Variants of an antibody Fv against a dipteran sulfurtransferase

The target is a sulfurtransferase from Diptera, or possibly one domain of it: MATYEEVKDIPNHPEKYLFDVRNESELKETGVLPASINIPLSELEKALNLPEEDFAQTYGRVKPAVDAVLIFSCKAGGRAARAANLASTLGFTNAKAYAGSWTEWQAKQS

We start from this antibody Fv, with each chain numbered sequentially: VH: QITLKESGPTLVKPTQTLTLTCTFSGFALKYGSGQVSWIRQPPGKALEWLASINYRDFKAYNPSLKSRLTVTKDTSKNQVVLTMTNMDPVDTATYYCARADLYTLDYWGQGTLVTVSS VL: DIQMTQSPSSLSTSVGDRVTITCRASQDIFFVLAWYQQKPGKAPKLLIYDASSLQSGVASRFSGSGSGTDFTFTISSLQPEDVATYFCQQAYILPVTFGQGTKLEIK

A model of the two together, with the target as the first chain:
Amino acid sequence: MATYEEVKDIPNHPEKYLFDVRNESELKETGVLPASINIPLSELEKALNLPEEDFAQTYGRVKPAVDAVLIFSCKAGGRAARAANLASTLGFTNAKAYAGSWTEWQAKQS
Amino acid sequence: QITLKESGPTLVKPTQTLTLTCTFSGFALKYGSGQVSWIRQPPGKALEWLASINYRDFKAYNPSLKSRLTVTKDTSKNQVVLTMTNMDPVDTATYYCARADLYTLDYWGQGTLVTVSS
Amino acid sequence: DIQMTQSPSSLSTSVGDRVTITCRASQDIFFVLAWYQQKPGKAPKLLIYDASSLQSGVASRFSGSGSGTDFTFTISSLQPEDVATYFCQQAYILPVTFGQGTKLEIK
């Protein structure tokens, strides 16, 4: 599991990936985690199977290497855990969930 | 339509290695088809997850049994094979294979009872 | 490991009655829980996934609810063919773990 402190530090780690697996409408209502990339959970398997060029065109980032640190977030942690499990089954060896997700993030902003 | 069937020995002696084959039809291990898992159920007891394998050859094992388990696949035959070493009478159980979607088990085989005794 | 505890262990009730079975996880599993039915001598059958989603082909009298650590499985009107053992399963964290089961019988 990723901690709040690890997620807070993501902007200082351009080699790591923070994915928000909520739907776009949820992000419009709440805001986003800093340096996060939105890939809704329903689209995640397709996204992680994209060729590198297509991933970069779609998400504006180089497709993560299989050993890259991937952190998944959502509203409350459940979708994030499913996303991390999905990524692991696709060969990503350092996929983990931010269990607190948006709910913890919001609470710790004040 | 989607079926899975377990095959292998029904009687095994203590210390021997158990090899079970799951043969399935109506789906193949490929993109979008999830994974195949092995689960056992000792008589009158709870189900215990053993191992899973998917189309990319990602394997996951129950940590309490990992040193004794190996799961492999033959996608050309639609088969998944479980090997469990050093069998003991406490390993007597019905063994199931099942199709899974992120570890939720949506189609199960009929199961095969494996008895471990001298 | 996440322990899954079901209540009650067994239940005897009448055709047409509402049946409620609970499942408690030893830690937060959010909604990542499934319910299975296992009839005597048969393989388990998936009824509910993601705590409340009905599997295709499953009768609408079956439902699930809950999130976090406390989950409920309900049969709205018990039918004779519902005699079985029911169990929950979490898929949030490996290893996958199951509840011990609830044996449902008809009076």

All the structures and binding effects here come from computation, and none has been measured.

Our first variant is L:p.Phe30Glu, in CDR-L1 (L: and H: mark the binder's light and heavy chains, and target residues have no prefix), and it is predicted to destabilize the complex severely. The phenylalanine lies against Ala76, Gly77 and Gly78, whereas the glutamate variant cannot be placed reliably. Such small, uncharged target residues probably offer a carboxylate little in return for shedding its water.

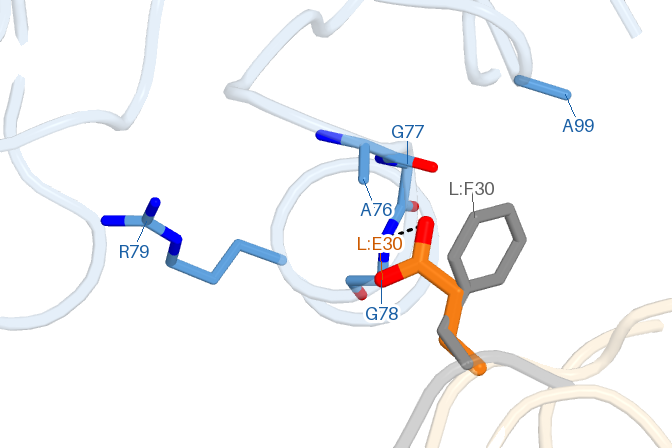
L:p.Phe30Glu, with the old side chain in gray, the new one in orange, and target residues including Ala76, Gly77 and Gly78 in blue. Here and below, any dashes link polar atoms that lie close in one sampled model; the text goes by what most predictions agree on, which may be fewer bonds.

In the same loop, L:p.Val32Thr scores below the starting design. The valine rests against Arg82, and the contacts with threonine are uncertain. Since the two side chains are nearly the same shape, the likely cost is a hydroxyl where a methyl used to be.

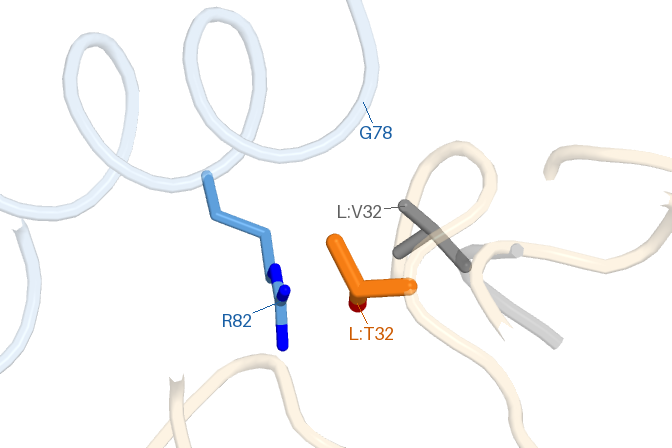
L:p.Val32Thr beside the target's Gly78 and Arg82.

With L:p.Phe30Thr, predicted binding is reduced. We give up the ring that covers Ala76 through Gly78, and we get no dependable structure to inspect. Glycines leave the backbone exposed, and a short, branched side chain presumably covers it less well than a broad ring.

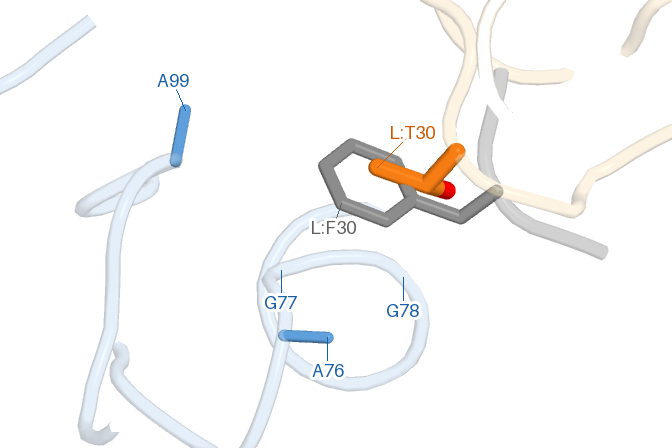
L:p.Phe30Thr with the target's Ala76, Gly77, Gly78 and Ala99.

Over in CDR-H2, H:p.Arg56His is predicted to be highly damaging. The arginine hydrogen-bonds to Asn49 and to the backbone of Leu90, and also leans on that leucine. How the histidine variant sits is unclear, but its shorter side chain probably cannot span these partners.

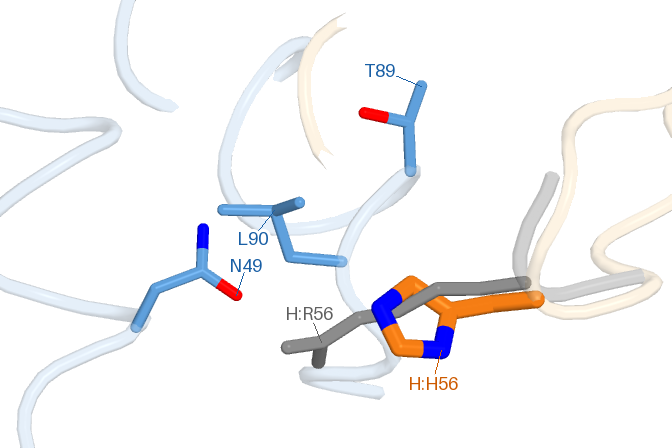
H:p.Arg56His, overlaid on the earlier design's pose, with the target's Asn49, Thr89 and Leu90.

Next is L:p.Asp50Phe, in CDR-L2, and the modelled interface deteriorates sharply. The aspartate forms a salt bridge with Arg82, and with phenylalanine no convincing arrangement emerges. We have removed a charge and added bulk at once, so this variant alone cannot tell us which matters.

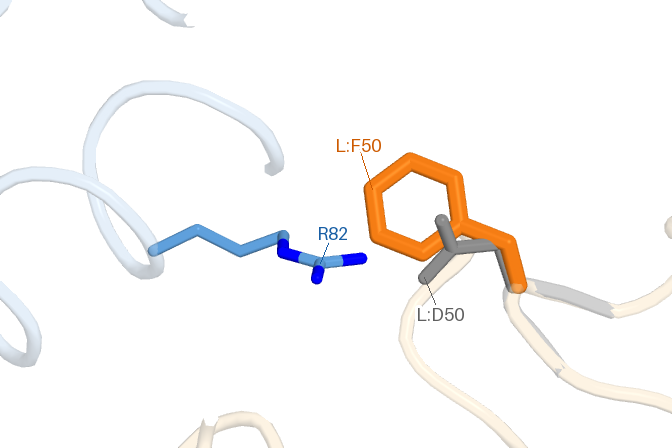
L:p.Asp50Phe, superimposed on the earlier design's pose, beside the target's Arg82.

With L:p.Asp50Ala, predicted binding is essentially unchanged, and we keep the aspartate. Alanine makes no consistent contact with the target, so the salt bridge goes, and L:Val32 loses its packing against Arg82 too. The bridge therefore looks dispensable, which suggests that the trouble with phenylalanine is its size.

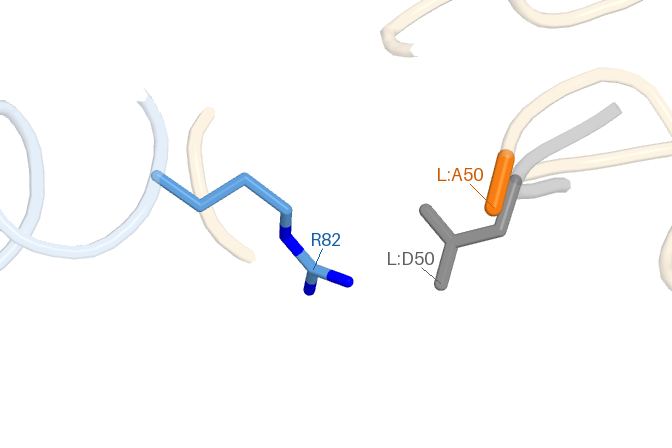
L:p.Asp50Ala and the target's Arg82.

In CDR-H3, H:p.Tyr103Pro scores far below the starting design. The tyrosine only grazes Thr89, and the proline variant has no trustworthy placement, so contacts do not explain the drop. Proline restricts the backbone and lacks an amide hydrogen, so it may distort the loop.

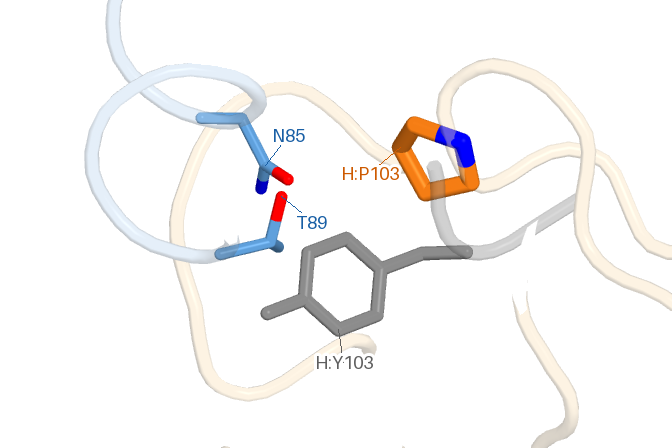
H:p.Tyr103Pro near the target's Asn85 and Thr89.

Back in CDR-H2, H:p.Phe58Gln is predicted to destabilize the complex greatly. The ring sits against Ser88 and Thr89, on a target helix. Glutamine leaves the binding geometry unresolved, and a flexible, polar side chain is plausibly a poor substitute for that flat face.

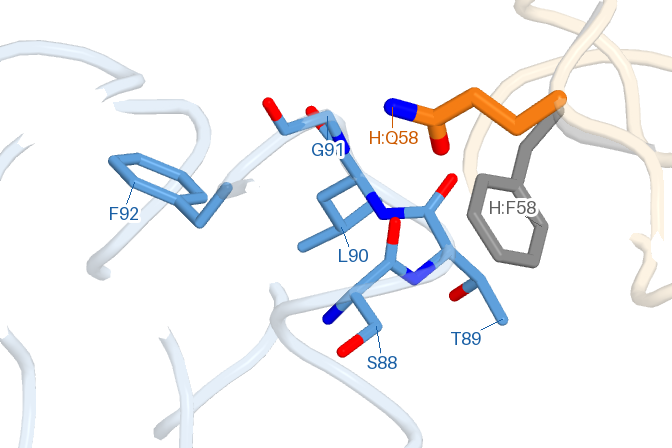
H:p.Phe58Gln, laid over the earlier design's pose, with the target's Ser88 through Phe92.

Nearby, H:p.Asn54Ile is predicted to be very damaging. The asparagine hydrogen-bonds to the backbone of Thr89. We have no reliable picture of the variant, but an isoleucine side chain cannot make that bond, and it may leave a polar backbone group buried without a partner.

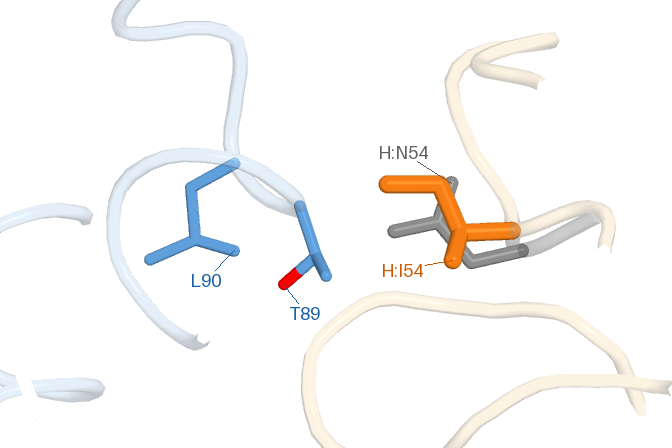
H:p.Asn54Ile, overlaid on the earlier design's pose, beside the target's Thr89 and Leu90.

With L:p.Phe31Ile, in CDR-L1, predicted binding is sharply reduced. The phenylalanine touches Gly78, Arg79 and Arg82, while the isoleucine's contacts cannot be assigned. An aromatic face can interact favorably with arginine, so perhaps being hydrophobic is not enough beside these positive charges.

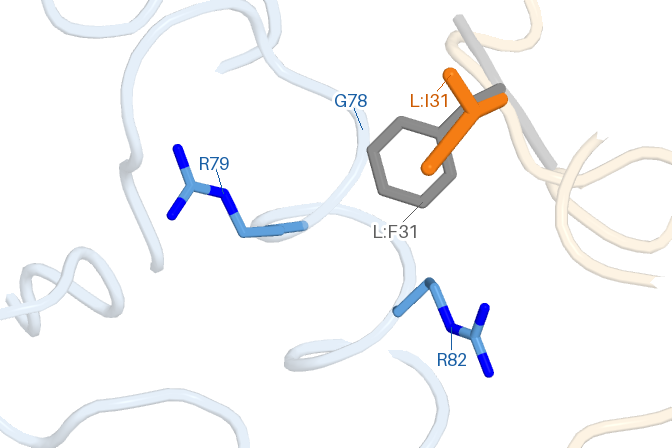
L:p.Phe31Ile, set onto the earlier design's pose, with the target's Gly78, Arg79 and Arg82.

In CDR-H1, H:p.Gln35Leu is predicted to stabilize the complex, and we carry it forward in the best design so far. Glutamine and leucine both merely brush Thr89, and elsewhere L:Tyr92 loses its contact with Met1, so the contacts do not account for the gain. Leucine might pack better within the antibody itself, but that is conjecture.

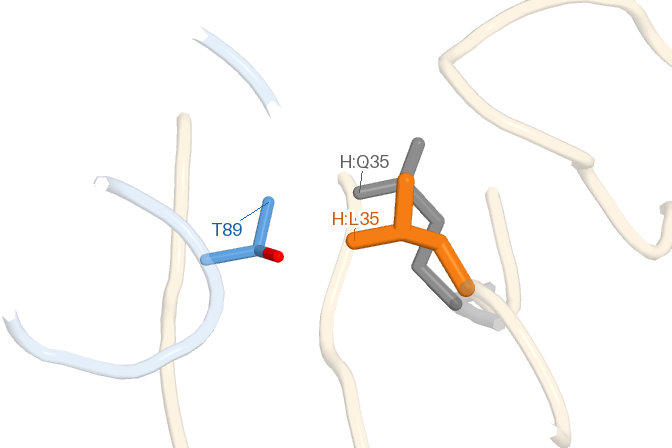
H:p.Gln35Leu near the target's Thr89.

On that background, L:p.Phe30Met scores below the best design so far. Where phenylalanine covers Ala76, Gly77 and Gly78, methionine reaches only Gly78. L:Phe31 also loses touch with Arg79, although L:Tyr92 regains Met1. Taken with glutamate and threonine, this suggests that the patch prefers a wide, flat side chain.

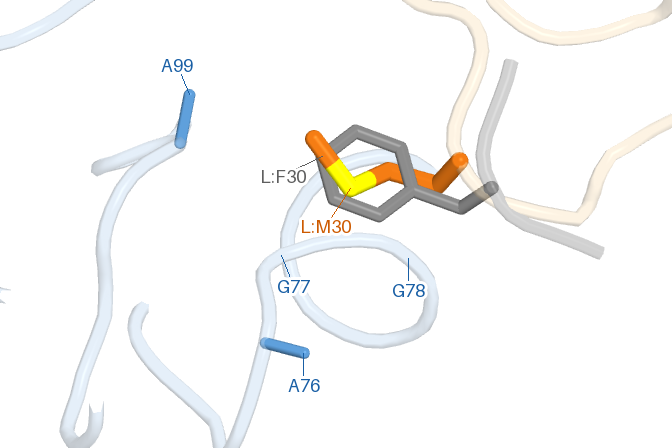
L:p.Phe30Met with the target's Ala76, Gly77, Gly78 and Ala99.

With H:p.Phe58Met, the modelled interface deteriorates badly. The ring on Ser88 and Thr89 is gone, and we cannot say with confidence what replaces its contacts. Both a polar and a nonpolar flexible substitute have now fared poorly, which points to the ring's shape and rigidity.

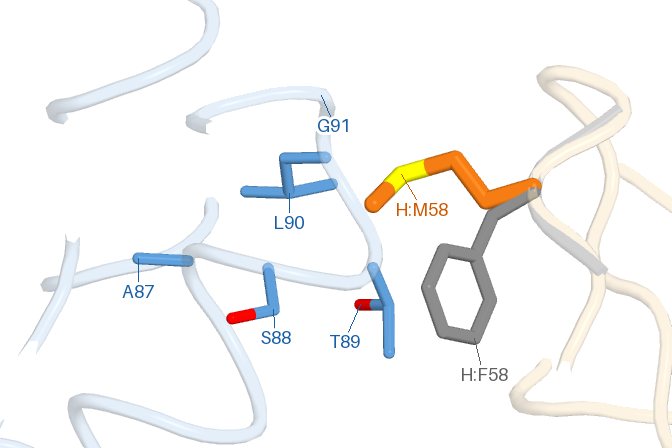
H:p.Phe58Met, superimposed on the earlier design's pose, with the target's Ala87 through Gly91.

The variant H:p.Asn54His scores far below the best design so far. Again the hydrogen bond to the Thr89 backbone is at stake, and the new geometry is uncertain. Histidine can form hydrogen bonds, so the position probably needs asparagine's particular size and reach as well as its polarity.

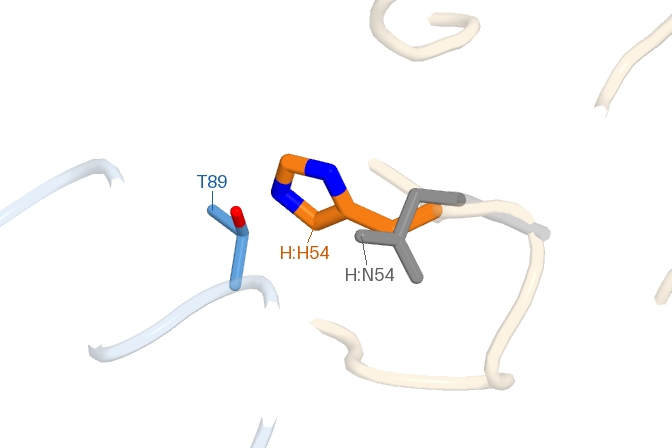
H:p.Asn54His, laid over the earlier design's pose, beside the target's Thr89.

The edit L:p.Asp50Glu is predicted to be tolerated, with no real change, and is not kept. Glutamate preserves the salt bridge to Arg82, and L:Tyr92 picks up Met1. So this position appears to accept either acid or a small neutral residue.

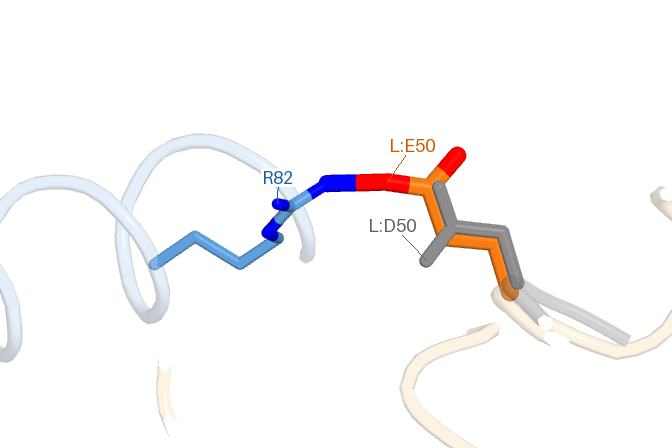
L:p.Asp50Glu and the target's Arg82.

In CDR-H3, H:p.Leu102Val leaves predicted binding about the same, and leucine stays. In the best design so far, leucine lies against Arg82 and Leu86. Valine meets Asn85 and Leu86 instead, while L:Tyr92 again reaches Met1. Either aliphatic side chain seems able to supply the hydrophobic contact with Leu86.

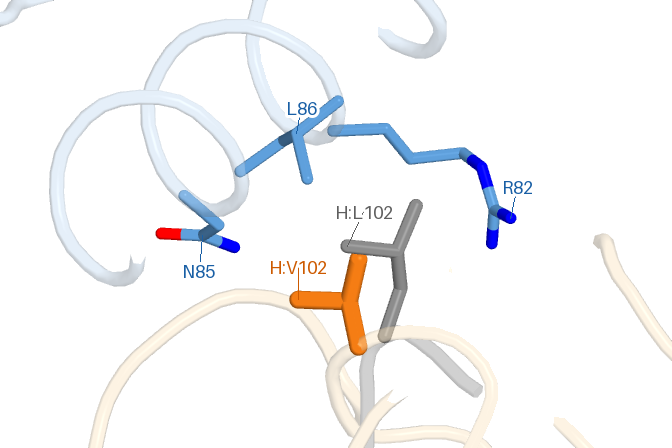
H:p.Leu102Val with the target's Arg82, Asn85 and Leu86.

With L:p.Phe31Asp, predicted binding is improved, and the edit joins H:Leu35 in the best design so far. The phenylalanine at this stage rests on Gly78 and Arg79. Aspartate trades that packing for a salt bridge and a backbone hydrogen bond with Arg82. It probably benefits from complementing the arginine's charge, which isoleucine cannot do.

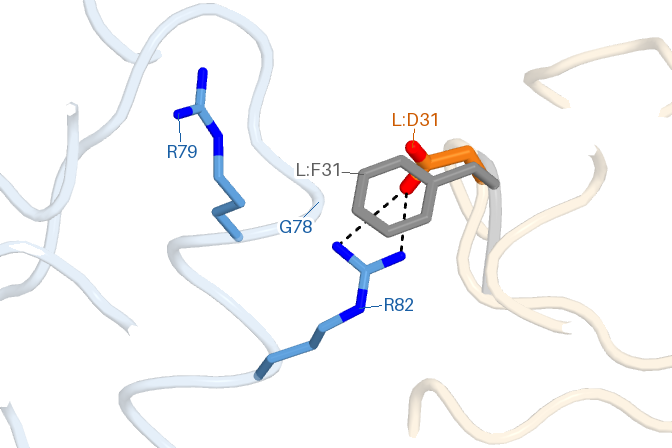
L:p.Phe31Asp with the target's Gly78, Arg79 and Arg82.

In CDR-L3, L:p.Tyr92Val is predicted to be advantageous, and we keep it. Valine gives up the tyrosine's packing on Met1 and Ala81 but retains the backbone hydrogen bond to Asn85. L:Phe30 now takes over Met1 and Ala81 while leaving Ala76, and L:Val32 loses a contact with Gly78. The smaller side chain may give the L:Phe30 ring room to settle.

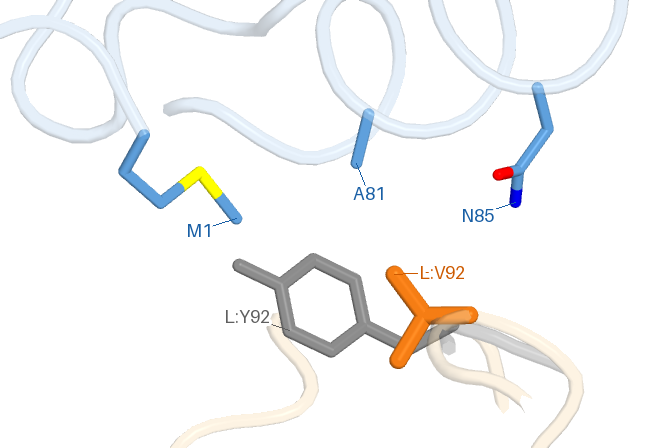
L:p.Tyr92Val with the target's Met1, Ala81 and Asn85.

The best design overall thus combines H:p.Gln35Leu, L:p.Phe31Asp and L:p.Tyr92Val. It scores far above the start in predicted binding, and its interface is modelled with confidence. Here is its sequence: VH: QITLKESGPTLVKPTQTLTLTCTFSGFALKYGSGLVSWIRQPPGKALEWLASINYRDFKAYNPSLKSRLTVTKDTSKNQVVLTMTNMDPVDTATYYCARADLYTLDYWGQGTLVTVSS VL: DIQMTQSPSSLSTSVGDRVTITCRASQDIFDVLAWYQQKPGKAPKLLIYDASSLQSGVASRFSGSGSGTDFTFTISSLQPEDVATYFCQQAVILPVTFGQGTKLEIK

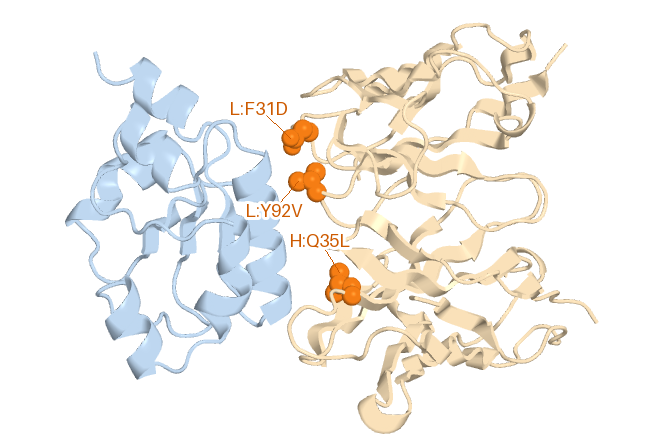
The whole final complex, with the target in pale blue, the binder in pale orange, and the side chains that differ from the start as orange spheres.

So what does this target want from a binder? Around Ser88, Thr89 and Leu90, the predictions favor a precise fit from CDR-H2: a compact amide at H:Asn54 for the Thr89 backbone, a long hydrogen-bond donor at H:Arg56 for Asn49 and the Leu90 backbone, and an aromatic ring at H:Phe58. H:Tyr31, H:Gly32 and H:Tyr55 extend the final modelled interface to Glu45, though no variant tests them.

Around Arg82, they favor an acid at L:Asp31, a nonpolar neighbor at L:Val32, and an acidic or small residue in place of anything bulky at light-chain position 50. They favor the flat ring of L:Phe30 over Gly77 and Gly78, along with the modestly sized L:Val92, whose backbone bonds to Asn85. Leucine or valine suits heavy-chain position 102 against Leu86, and H:Leu35 is preferred to glutamine despite hardly meeting the target.

Finally, the predictions argue against replacing the rings of L:Phe30 and H:Phe58 with flexible or polar side chains, disturbing the hydrogen bonds of CDR-H2, putting proline in place of H:Tyr103, or offering Arg82 an isoleucine at light-chain position 31 or a phenylalanine at light-chain position 50.